The target is a rolling circle replication protein from Bacillota: MSKYKRKLNIKWLATTKLGIEELAKNTNFGLTSSDFRLMFYLLSKIDEDNQATIPKQTEISDEINISVRKISEGLSRLKQAKIIIKSEEAKTYFINPSFFYTGGAQVLEDKQKYFDEHCEDKPESYTPTADEAELKRQFGDLP

The starting antibody Fv, with VH and VL each numbered sequentially: VH: QVQLVQSGAEVKKPGASVKVSCKASGYTFTNGGIVWVRQAPGQGLEWMGDLIIGVNDTFYSENFKGRVTMTRDTSTSTVYMELSSLRSEDTAVYYCARNNLPLTAIDHWGQGTLVTVSS VL: DIQMTQSPSSLSASVGDRVTITCQASQDVENDLSWYQQKPGKAPKLLIYYADRLADGVPSRFSGSGSGQDYTLTISSLQPEDFATYYCLQLGYLSFTFGQGTKLEIK

The predicted pose of the binder on its target:
Amino acid sequence: MSKYKRKLNIKWLATTKLGIEELAKNTNFGLTSSDFRLMFYLLSKIDEDNQATIPKQTEISDEINISVRKISEGLSRLKQAKIIIKSEEAKTYFINPSFFYTGGAQVLEDKQKYFDEHCEDKPESYTPTADEAELKRQFGDLP
Amino acid sequence: QVQLVQSGAEVKKPGASVKVSCKASGYTFTNGGIVWVRQAPGQGLEWMGDLIIGVNDTFYSENFKGRVTMTRDTSTSTVYMELSSLRSEDTAVYYCARNNLPLTAIDHWGQGTLVTVSS
Amino acid sequence: DIQMTQSPSSLSASVGDRVTITCQASQDVENDLSWYQQKPGKAPKLLIYYADRLADGVPSRFSGSGSGQDYTLTISSLQPEDFATYYCLQLGYLSFTFGQGTKLEIK
């Protein structure tokens, strides 16, 4: 439906309603408010491979006014919650496509497989059902 | 069950170094942190520093002014604390403990390692 | 650095008494405060975390309260096994800080 969606030169990412609900409840993650700000910082750096490359922690601290201790502890909590994993590349984290992803639904399964294979613990949990048809209805074809 | 098992007691002379080990089991080692705390005879608890294991970041107390080094070995689930240039006032029981980051709490402690510094 | 002032330094009480121990931080620690019990020759044991949450396996006679700079540990009815030294810990800043301890003795 092209008439209800304008084509804008805006970069975006996708999320799932069930994933957002679980994050909002924070029942099983133990995330702090600064962890959510750090998560959004990582999401602002997400690339087409679902990875975020970040600068050194002192730079992040200056940009978003969170102490380097809180950034270090927050990265550890986000890893424990299986929202991110450390990528092979320096200062790079892969973001769990079950919560946030780039690209169309065709590549989501491949990205989810990569994430699951590289977790230190297998996520037992939450596997969101990305609904490609719903995303198309809301946003058209994804980037 | 979470366990932290420390290396045995040590007797050292002033000017030497000591390296205490802390082996973790019963949880995913890269989750959370390991904190080092010491207690001199008849005294309170003193934070020395901590290591955030999964991201390998370390925070040290200014009171030790570069005399302390904390490291990890993920293949053996072990952390090490090395204190150099020992003085008699470093005589203490040294504890490792797990910082359970989702709780923001030090929830499990090792048995302690007595380090005695004497001439 | 955050300073933690614990009161009282020592306390004598009888079995069945209600006991209150306080910790005052030099700055707001935003409930990143925990309470520990230590008996002679043993490692500390977690009682309360995040100011008011009871740790697993700790009896319900222990409770925590407070916010900002002022925090309290309460034992509602002392038992013989509760005679120990108690510490608060702030862990919300770059450095962690223990209170100096409160020794609770049998009257």
């Amino acid at each position: 439906m092209s008439k209800y969606k304008r084509k804008l030169n805006i970069k975006w990412l996708a999320t799932t309603k069930l994933g957002i609900e679980e994050l909002a409840k924070n029942t099983n993650f133990g995330l702090t408010s600064s962890d959510f700000r750090l998560m959004f910082y990582l999401l602002s750096k997400i690339d087409e491979d679902n990875q975020a490359t970040i600068p050194k922690q002192t730079e992040i601290s200056d940009e978003i006014n969170i102490s380097v201790r809180k950034i270090s502890e927050g990265l550890s909590r986000l890893k424990q919650a299986k929202i991110i994993i450390k990528s092979e590349e320096a200062k790079t984290y892969f973001i769990n496509p079950s919560f946030f992803y780039t690209g169309g639904a065709q590549v989501l399964e491949d990205k989810q497989k990569y994430f699951d294979e590289h977790c230190e613990d297998k996520p037992e949990s939450y596997t969101p059902t990305a609904d490609e048809a719903e995303l198309k209805r809301q946003f058209g074809d994804l980037p | 069950q979470v366990q932290l098992v420390q290396s045995g007691a040590e007797v050292k002379k002033p000017g030497a170094s000591v390296k205490v080990s802390c082996k973790a089991s019963g949880y995913t080692f890269t989750n959370g942190g390991i904190v080092w705390v010491r207690q001199a005879p008849g005294q309170g608890l003193e934070w020395m520093g901590d290591l955030i294991i999964g991201v390998n970041d370390t925070f040290y107390s200014e009171n030790f002014k570069g005399r302390v080094t904390m490291t990890r070995d993920t293949s053996t689930s072990t952390v090490y604390m090395e204190l150099s240039s020992l003085r008699s006032e470093d005589t203490a029981v040294y504890y490792c403990a797990r910082n359970n980051l989702p709780l923001t709490a030090i929830d499990h402690w090792g048995q302690g390692t007595l380090v005695t510094v004497s001439s | 650095d955050i300073q933690m002032t614990q009161s009282p330094s020592s306390l004598s009480a009888s079995v069945g008494d209600r006991v209150t121990i306080t910790c005052q931080a030099s700055q707001d620690v935003e409930n990143d405060l925990s309470w520990y019990q230590q008996k002679p020759g043993k490692a500390p044991k977690l009682l309360i975390y995040y100011a008011d949450r009871l740790a697993d396996g700790v009896p319900s006679r222990f409770s925590g309260s407070g916010s900002g700079q002022d925090y309290t540990l309460t034992i509602s009815s002392l038992q013989p096994e509760d005679f120990a030294t108690y510490y608060c810990l702030q862990l919300g800043y770059l450095s962690f800080t223990f209170g100096q301890g409160t020794k609770l003795e049998i009257k």

Every structure and binding outcome here is a prediction from modelling, not a measurement.

If tryptophan in place of VH Asp50 were the only difference from the starting design, our first template, would predicted binding remain the same?

Result: No, it is predicted to fall sharply. Asp50, in CDR-H2, forms a salt bridge with target Arg69, whereas the variant has no reliable bound structure. Lost negative charge, added bulk or both could be responsible. The template stands.

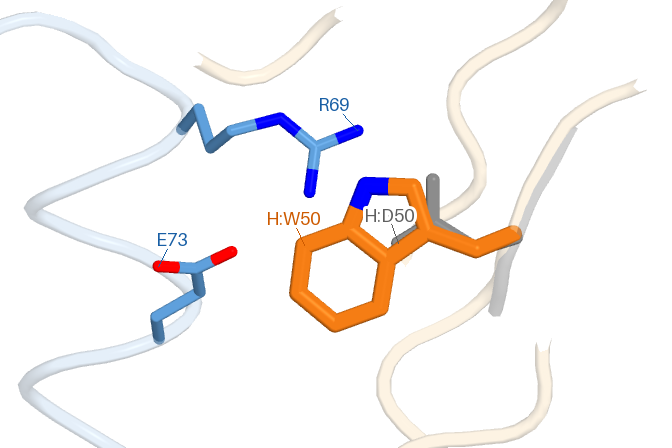
Tryptophan (orange) in place of VH Asp50 (gray), laid onto the template's pose, with target Arg69 and Glu73 in blue. Only one of the repeated predictions is pictured each time, with dashes for its possible hydrogen bonds; a bond that most other predictions lack is treated as absent in the text.

Briefly, what do serine in place of VH Gly54 and isoleucine in place of VH Thr104 do to predicted binding?

Result: They improve it, and both enter the template. In CDR-H2, Ser54 keeps glycine's backbone hydrogen bond to target Lys79, packs against that lysine and adds a hydrogen bond to target Ser76, a natural partner for a small hydroxyl group. In CDR-H3, Thr104 has no lasting contact and Ile104 only grazes target Thr32. Meanwhile, VH Val55 loses touch with target Leu75. Serine looks the likelier contributor, but this round cannot separate the edits.

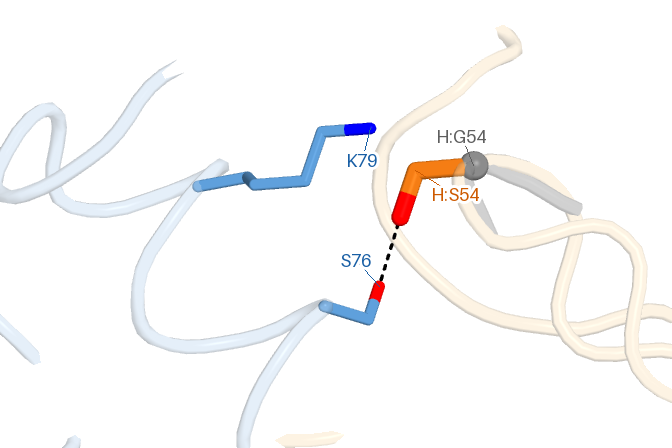
Serine in place of VH Gly54, with target Ser76 and Lys79.

Is glutamate in place of VL Asp32 predicted to strengthen or weaken binding?

Result: It is predicted to strengthen it, and the edit is carried forward. Asp32, in CDR-L1, forms a salt bridge with target Lys70 in the starting design but scarcely reaches it in the template. Glutamate restores the bridge, probably because it carries the same charge on a longer side chain. VH Ile52 gives up a contact with target Glu73.

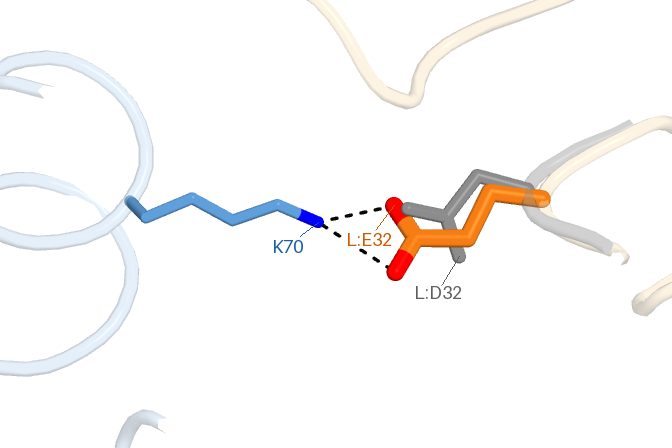
Glutamate in place of VL Asp32, with target Lys70.

Suppose you might order the variant with isoleucine in place of VH Asn31 and phenylalanine in place of VH Ile52. Should you expect better or worse binding than the template's?

Result: Far worse; predicted binding drops steeply. In the template, Asn31 of CDR-H1 rests against target Gln80, and Ile52 of CDR-H2 against target Ser72. The variant cannot be placed with confidence. An aromatic ring may crowd the target helix, or isoleucine may suit the polar glutamine poorly. Neither edit is kept.

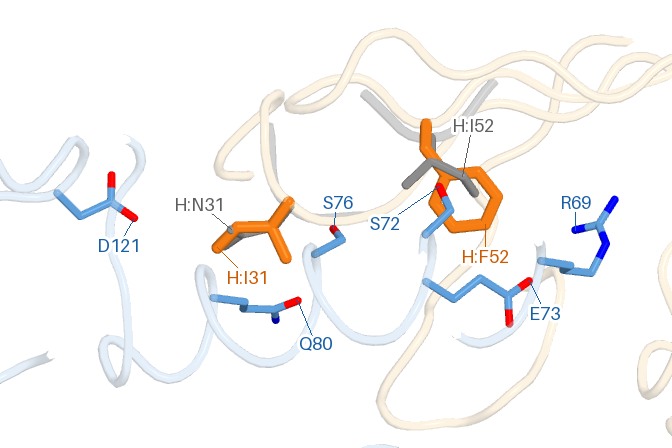
Phenylalanine in place of VH Ile52 and isoleucine in place of VH Asn31, laid onto the template's pose near target Ser72, Glu73 and Gln80.

Is a gain, a loss or no change expected from isoleucine in place of VH Val55?

Result: Essentially no change. In this template the CDR-H2 valine touches target Ser72, while the larger isoleucine lies against target Leu75 and Ser76. Trading one patch of the helix for another seems to bring no advantage, so valine stays.

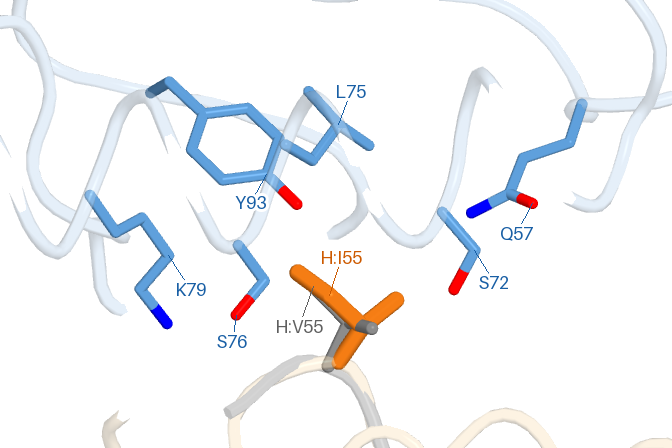
Isoleucine in place of VH Val55, with target Ser72, Leu75 and Ser76.

If lysine in place of VH Thr28 and asparagine in place of VH Asp50 were the only differences from the template, would predicted binding hold steady?

Result: No, it is predicted to decrease greatly, and both edits are dropped. Thr28, in CDR-H1, hydrogen bonds to target Asp121, and Asp50 pairs with target Arg69. No trustworthy complex emerges for the variant. Asparagine has roughly aspartate's size without its charge, so a lost salt bridge would fit both this round and the first, though the lysine may also matter.

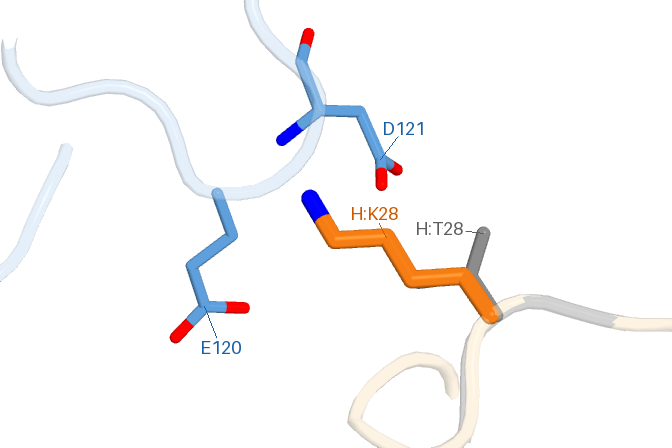
Lysine in place of VH Thr28, laid onto the template's pose beside target Glu120 and Asp121.

What is your call on histidine in place of VH Thr28: keep, cut or indifferent?

Result: Indifferent; predicted binding is about flat. Histidine exchanges the hydrogen bond to target Asp121 for packing against target Glu120 and Asp121, and VH Ile52 regains target Glu73. That hydrogen bond therefore appears replaceable, but the template retains threonine.

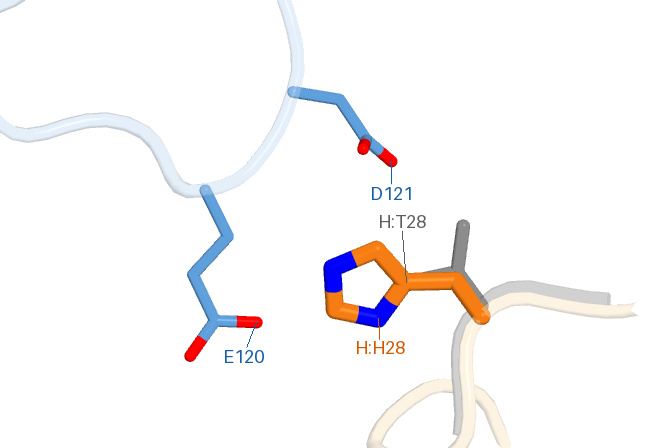
Histidine in place of VH Thr28, with target Glu120 and Asp121.

In short, how do glutamine in place of VH Thr28 and aspartate in place of VL Phe96 affect predicted binding?

Result: They impair it, leaving the template unchanged. Gln28 touches target Asp121 without threonine's hydrogen bond. In CDR-L3, Asp96 forms a salt bridge with target Arg69 where phenylalanine packed against it, and VL Leu94 loses its backbone hydrogen bond to that arginine. New packing appears between VH Asp50 and target Arg69, VH Ile52 and target Glu73, and VL Tyr93 and target Lys70. An arginine already paired with Asp50 may gain more from an aromatic face than from another charge, although the glutamine could share the blame.

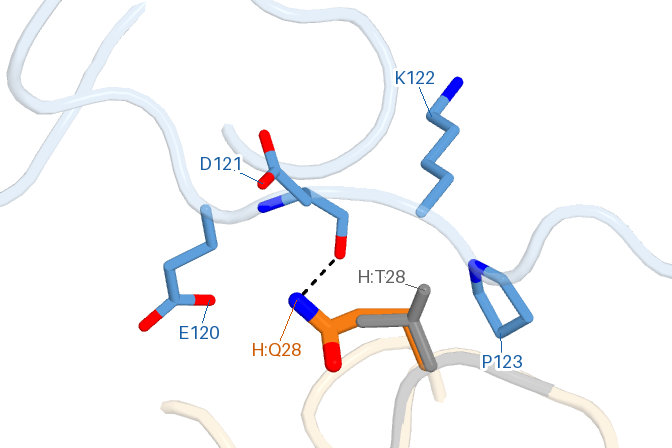
Glutamine in place of VH Thr28, with the template laid onto the new pose near target Glu120 and Asp121.

Are methionine in place of VH Ile52 and asparagine in place of VH Asp57 predicted to strengthen or weaken binding?

Result: They are predicted to weaken it severely, so neither is adopted. Both original CDR-H2 residues sit against target Ser72, and Asp57 hydrogen bonds to it and to target Gln57. The variant's position is too uncertain to read contacts from. The site may need isoleucine's branched shape, aspartate's carboxylate or both.

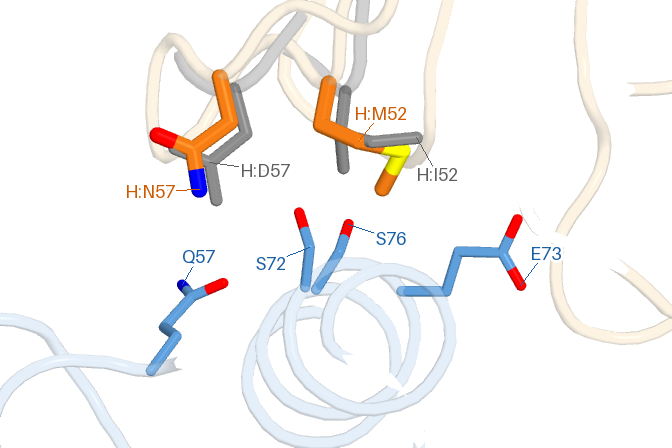
Asparagine in place of VH Asp57 and methionine in place of VH Ile52, laid onto the template's pose near target Gln57 and Ser72.

Before ordering glycine in place of VL Tyr93 with isoleucine in place of VL Leu94, would you expect better or worse binding than the template's?

Result: Better; predicted binding improves, and both edits join the template. These CDR-L3 positions hydrogen bond to target Arg69 through the backbone, before and after. Ile94 adds packing against target Ser67, VH Ile52 picks up target Glu73, and VH Val55 leaves target Ser72. The new packing or glycine's flexibility could help, but this round alone cannot say which.

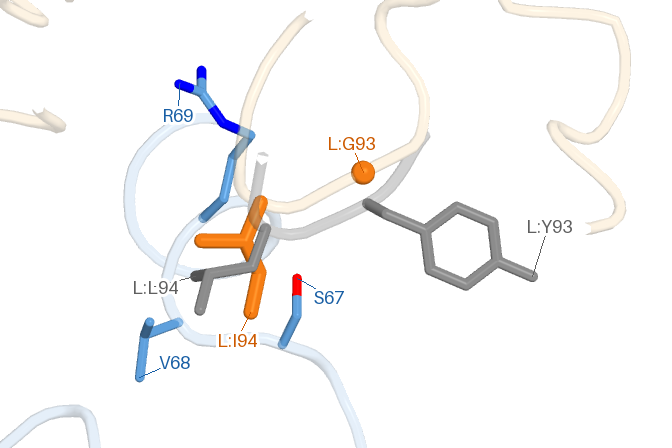
Isoleucine in place of VL Leu94 and glycine in place of VL Tyr93, with target Ser67, Val68 and Arg69.

Gain, loss or no change in predicted binding from leucine in place of VL Ile94?

Result: No real change, so isoleucine remains. Leucine keeps the backbone hydrogen bond and leans on target Arg69 instead of Ser67. Because undoing this edit makes so little difference, Gly93 probably accounts for the previous gain. Its contacts do not show why; perhaps the loop settles more easily.

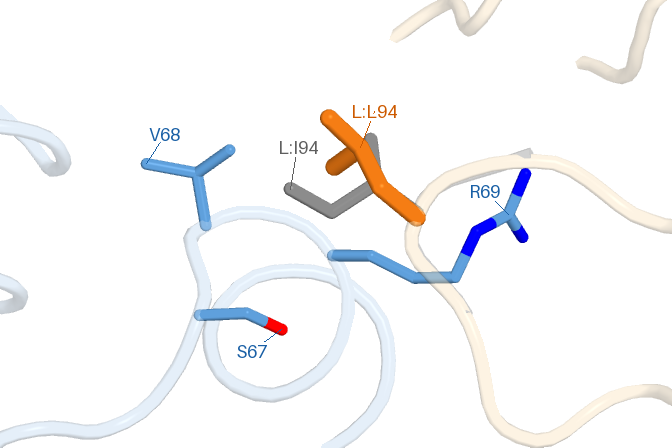
Leucine in place of VL Ile94, with target Ser67, Val68 and Arg69.

With only isoleucine in place of VH Asn100 and valine in place of VL Asp56, would predicted binding match the template's?

Result: No, it is predicted to decrease, and the template holds. Neither Asn100 in CDR-H3 nor Asp56 in CDR-L2 contacts the target consistently. Their replacements meet its C-terminal end, Ile100 at Phe139 and Pro143, and Val56 at Pro143. VH Val2 also reaches target Gly140 and Asp141, and VH Tyr27 reaches target Phe139. These added contacts do not explain the loss.

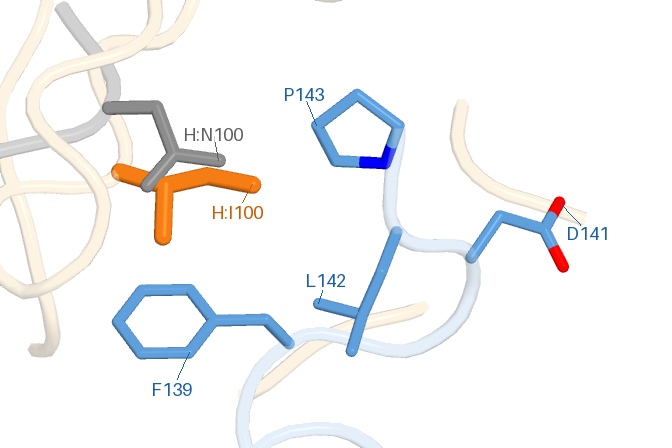
Isoleucine in place of VH Asn100, with target Phe139 and Pro143.

Keep, cut or indifferent: asparagine in place of VH Asp50 together with tyrosine in place of VH Asp57?

Result: Cut; predicted binding worsens drastically. The edits remove the charge facing target Arg69 and the carboxylate beside target Gln57 and Ser72, and modelling finds no dependable bound arrangement. Every variant lacking either aspartate has fared similarly, suggesting that both matter, although Asp57 has never been changed alone.

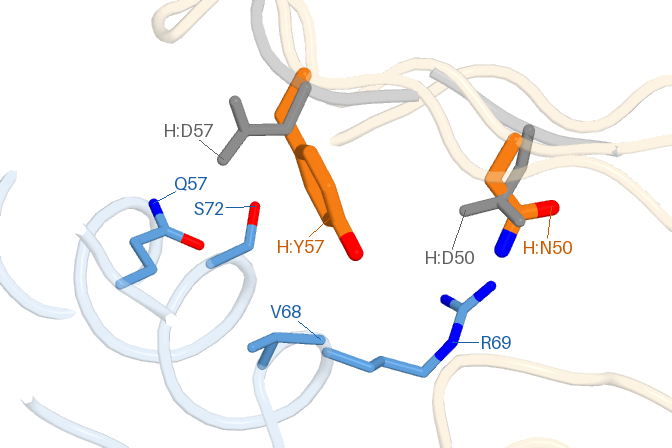
Tyrosine in place of VH Asp57 and asparagine in place of VH Asp50, laid onto the template's pose near target Gln57, Arg69 and Ser72.

Briefly, what happens to predicted binding with alanine in place of VH Ser54 and proline in place of VH Leu101?

Result: It suffers, and neither edit is retained. Ala54 still touches target Lys79 but loses the hydrogen bonds to it and to target Ser76. In CDR-H3, Pro101 preserves leucine's packing against target Glu73 and Arg77 and the backbone hydrogen bond to Arg77. The binder shifts, however. VH Thr30 and Asn31 gain hydrogen bonds to target Lys79, and VH Gly32 a backbone bond to target Ser76. VH Ile52, VL Gly93 and VL Ile94 lose their respective contacts with target Glu73, Arg69 and Ser67. The missing hydroxyl or proline's rigidity could drive this movement.

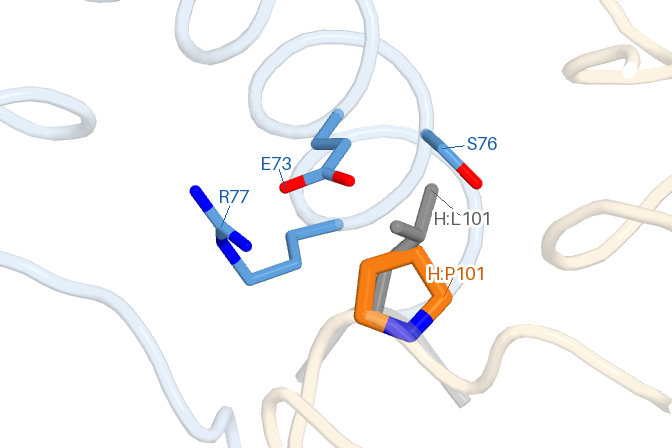
Proline in place of VH Leu101, with the template laid onto the new pose near target Glu73, Ser76 and Arg77.

The best design overall comes from round ten and carries VH Ser54 and Ile104 with VL Glu32, Gly93 and Ile94. Its interface is modelled confidently, and its predicted binding is far better than the starting design's.

Its sequence is: VH: QVQLVQSGAEVKKPGASVKVSCKASGYTFTNGGIVWVRQAPGQGLEWMGDLIISVNDTFYSENFKGRVTMTRDTSTSTVYMELSSLRSEDTAVYYCARNNLPLIAIDHWGQGTLVTVSS VL: DIQMTQSPSSLSASVGDRVTITCQASQDVENELSWYQQKPGKAPKLLIYYADRLADGVPSRFSGSGSGQDYTLTISSLQPEDFATYYCLQLGGISFTFGQGTKLEIK

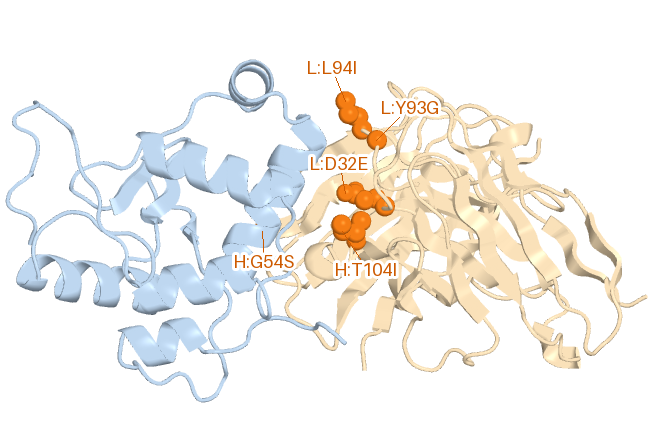
The whole final complex, with the target pale blue, the binder pale orange and side chains that differ from the start as orange spheres.

So what does this target want from a binder? The predictions favor surrounding target Arg69 with an aspartate at VH 50, aromatic rings at VL 96 and VH 59 (the latter never varied), and backbone hydrogen bonds from VL 93 and 94. Glycine suits VL 93, while isoleucine or leucine serves at VL 94. Along the same target helix, they favor glutamate at VL 32 to reach Lys70, and apparently isoleucine at VH 52 and aspartate at VH 57 beside Ser72, with serine at VH 54 for Ser76 and Lys79. VH Asn31, Leu101 and Pro102 supply packing across target Glu73, Arg77 and Gln80. VH 28 tolerates histidine, and VH 55 isoleucine.

The predictions argue most strongly against replacing VH Asp50. On the evidence of paired edits, they also discourage disturbing VH Ile52 or Asp57, trading the ring at VL 96 for a charge, and adding hydrophobic residues that reach the target's C-terminal end.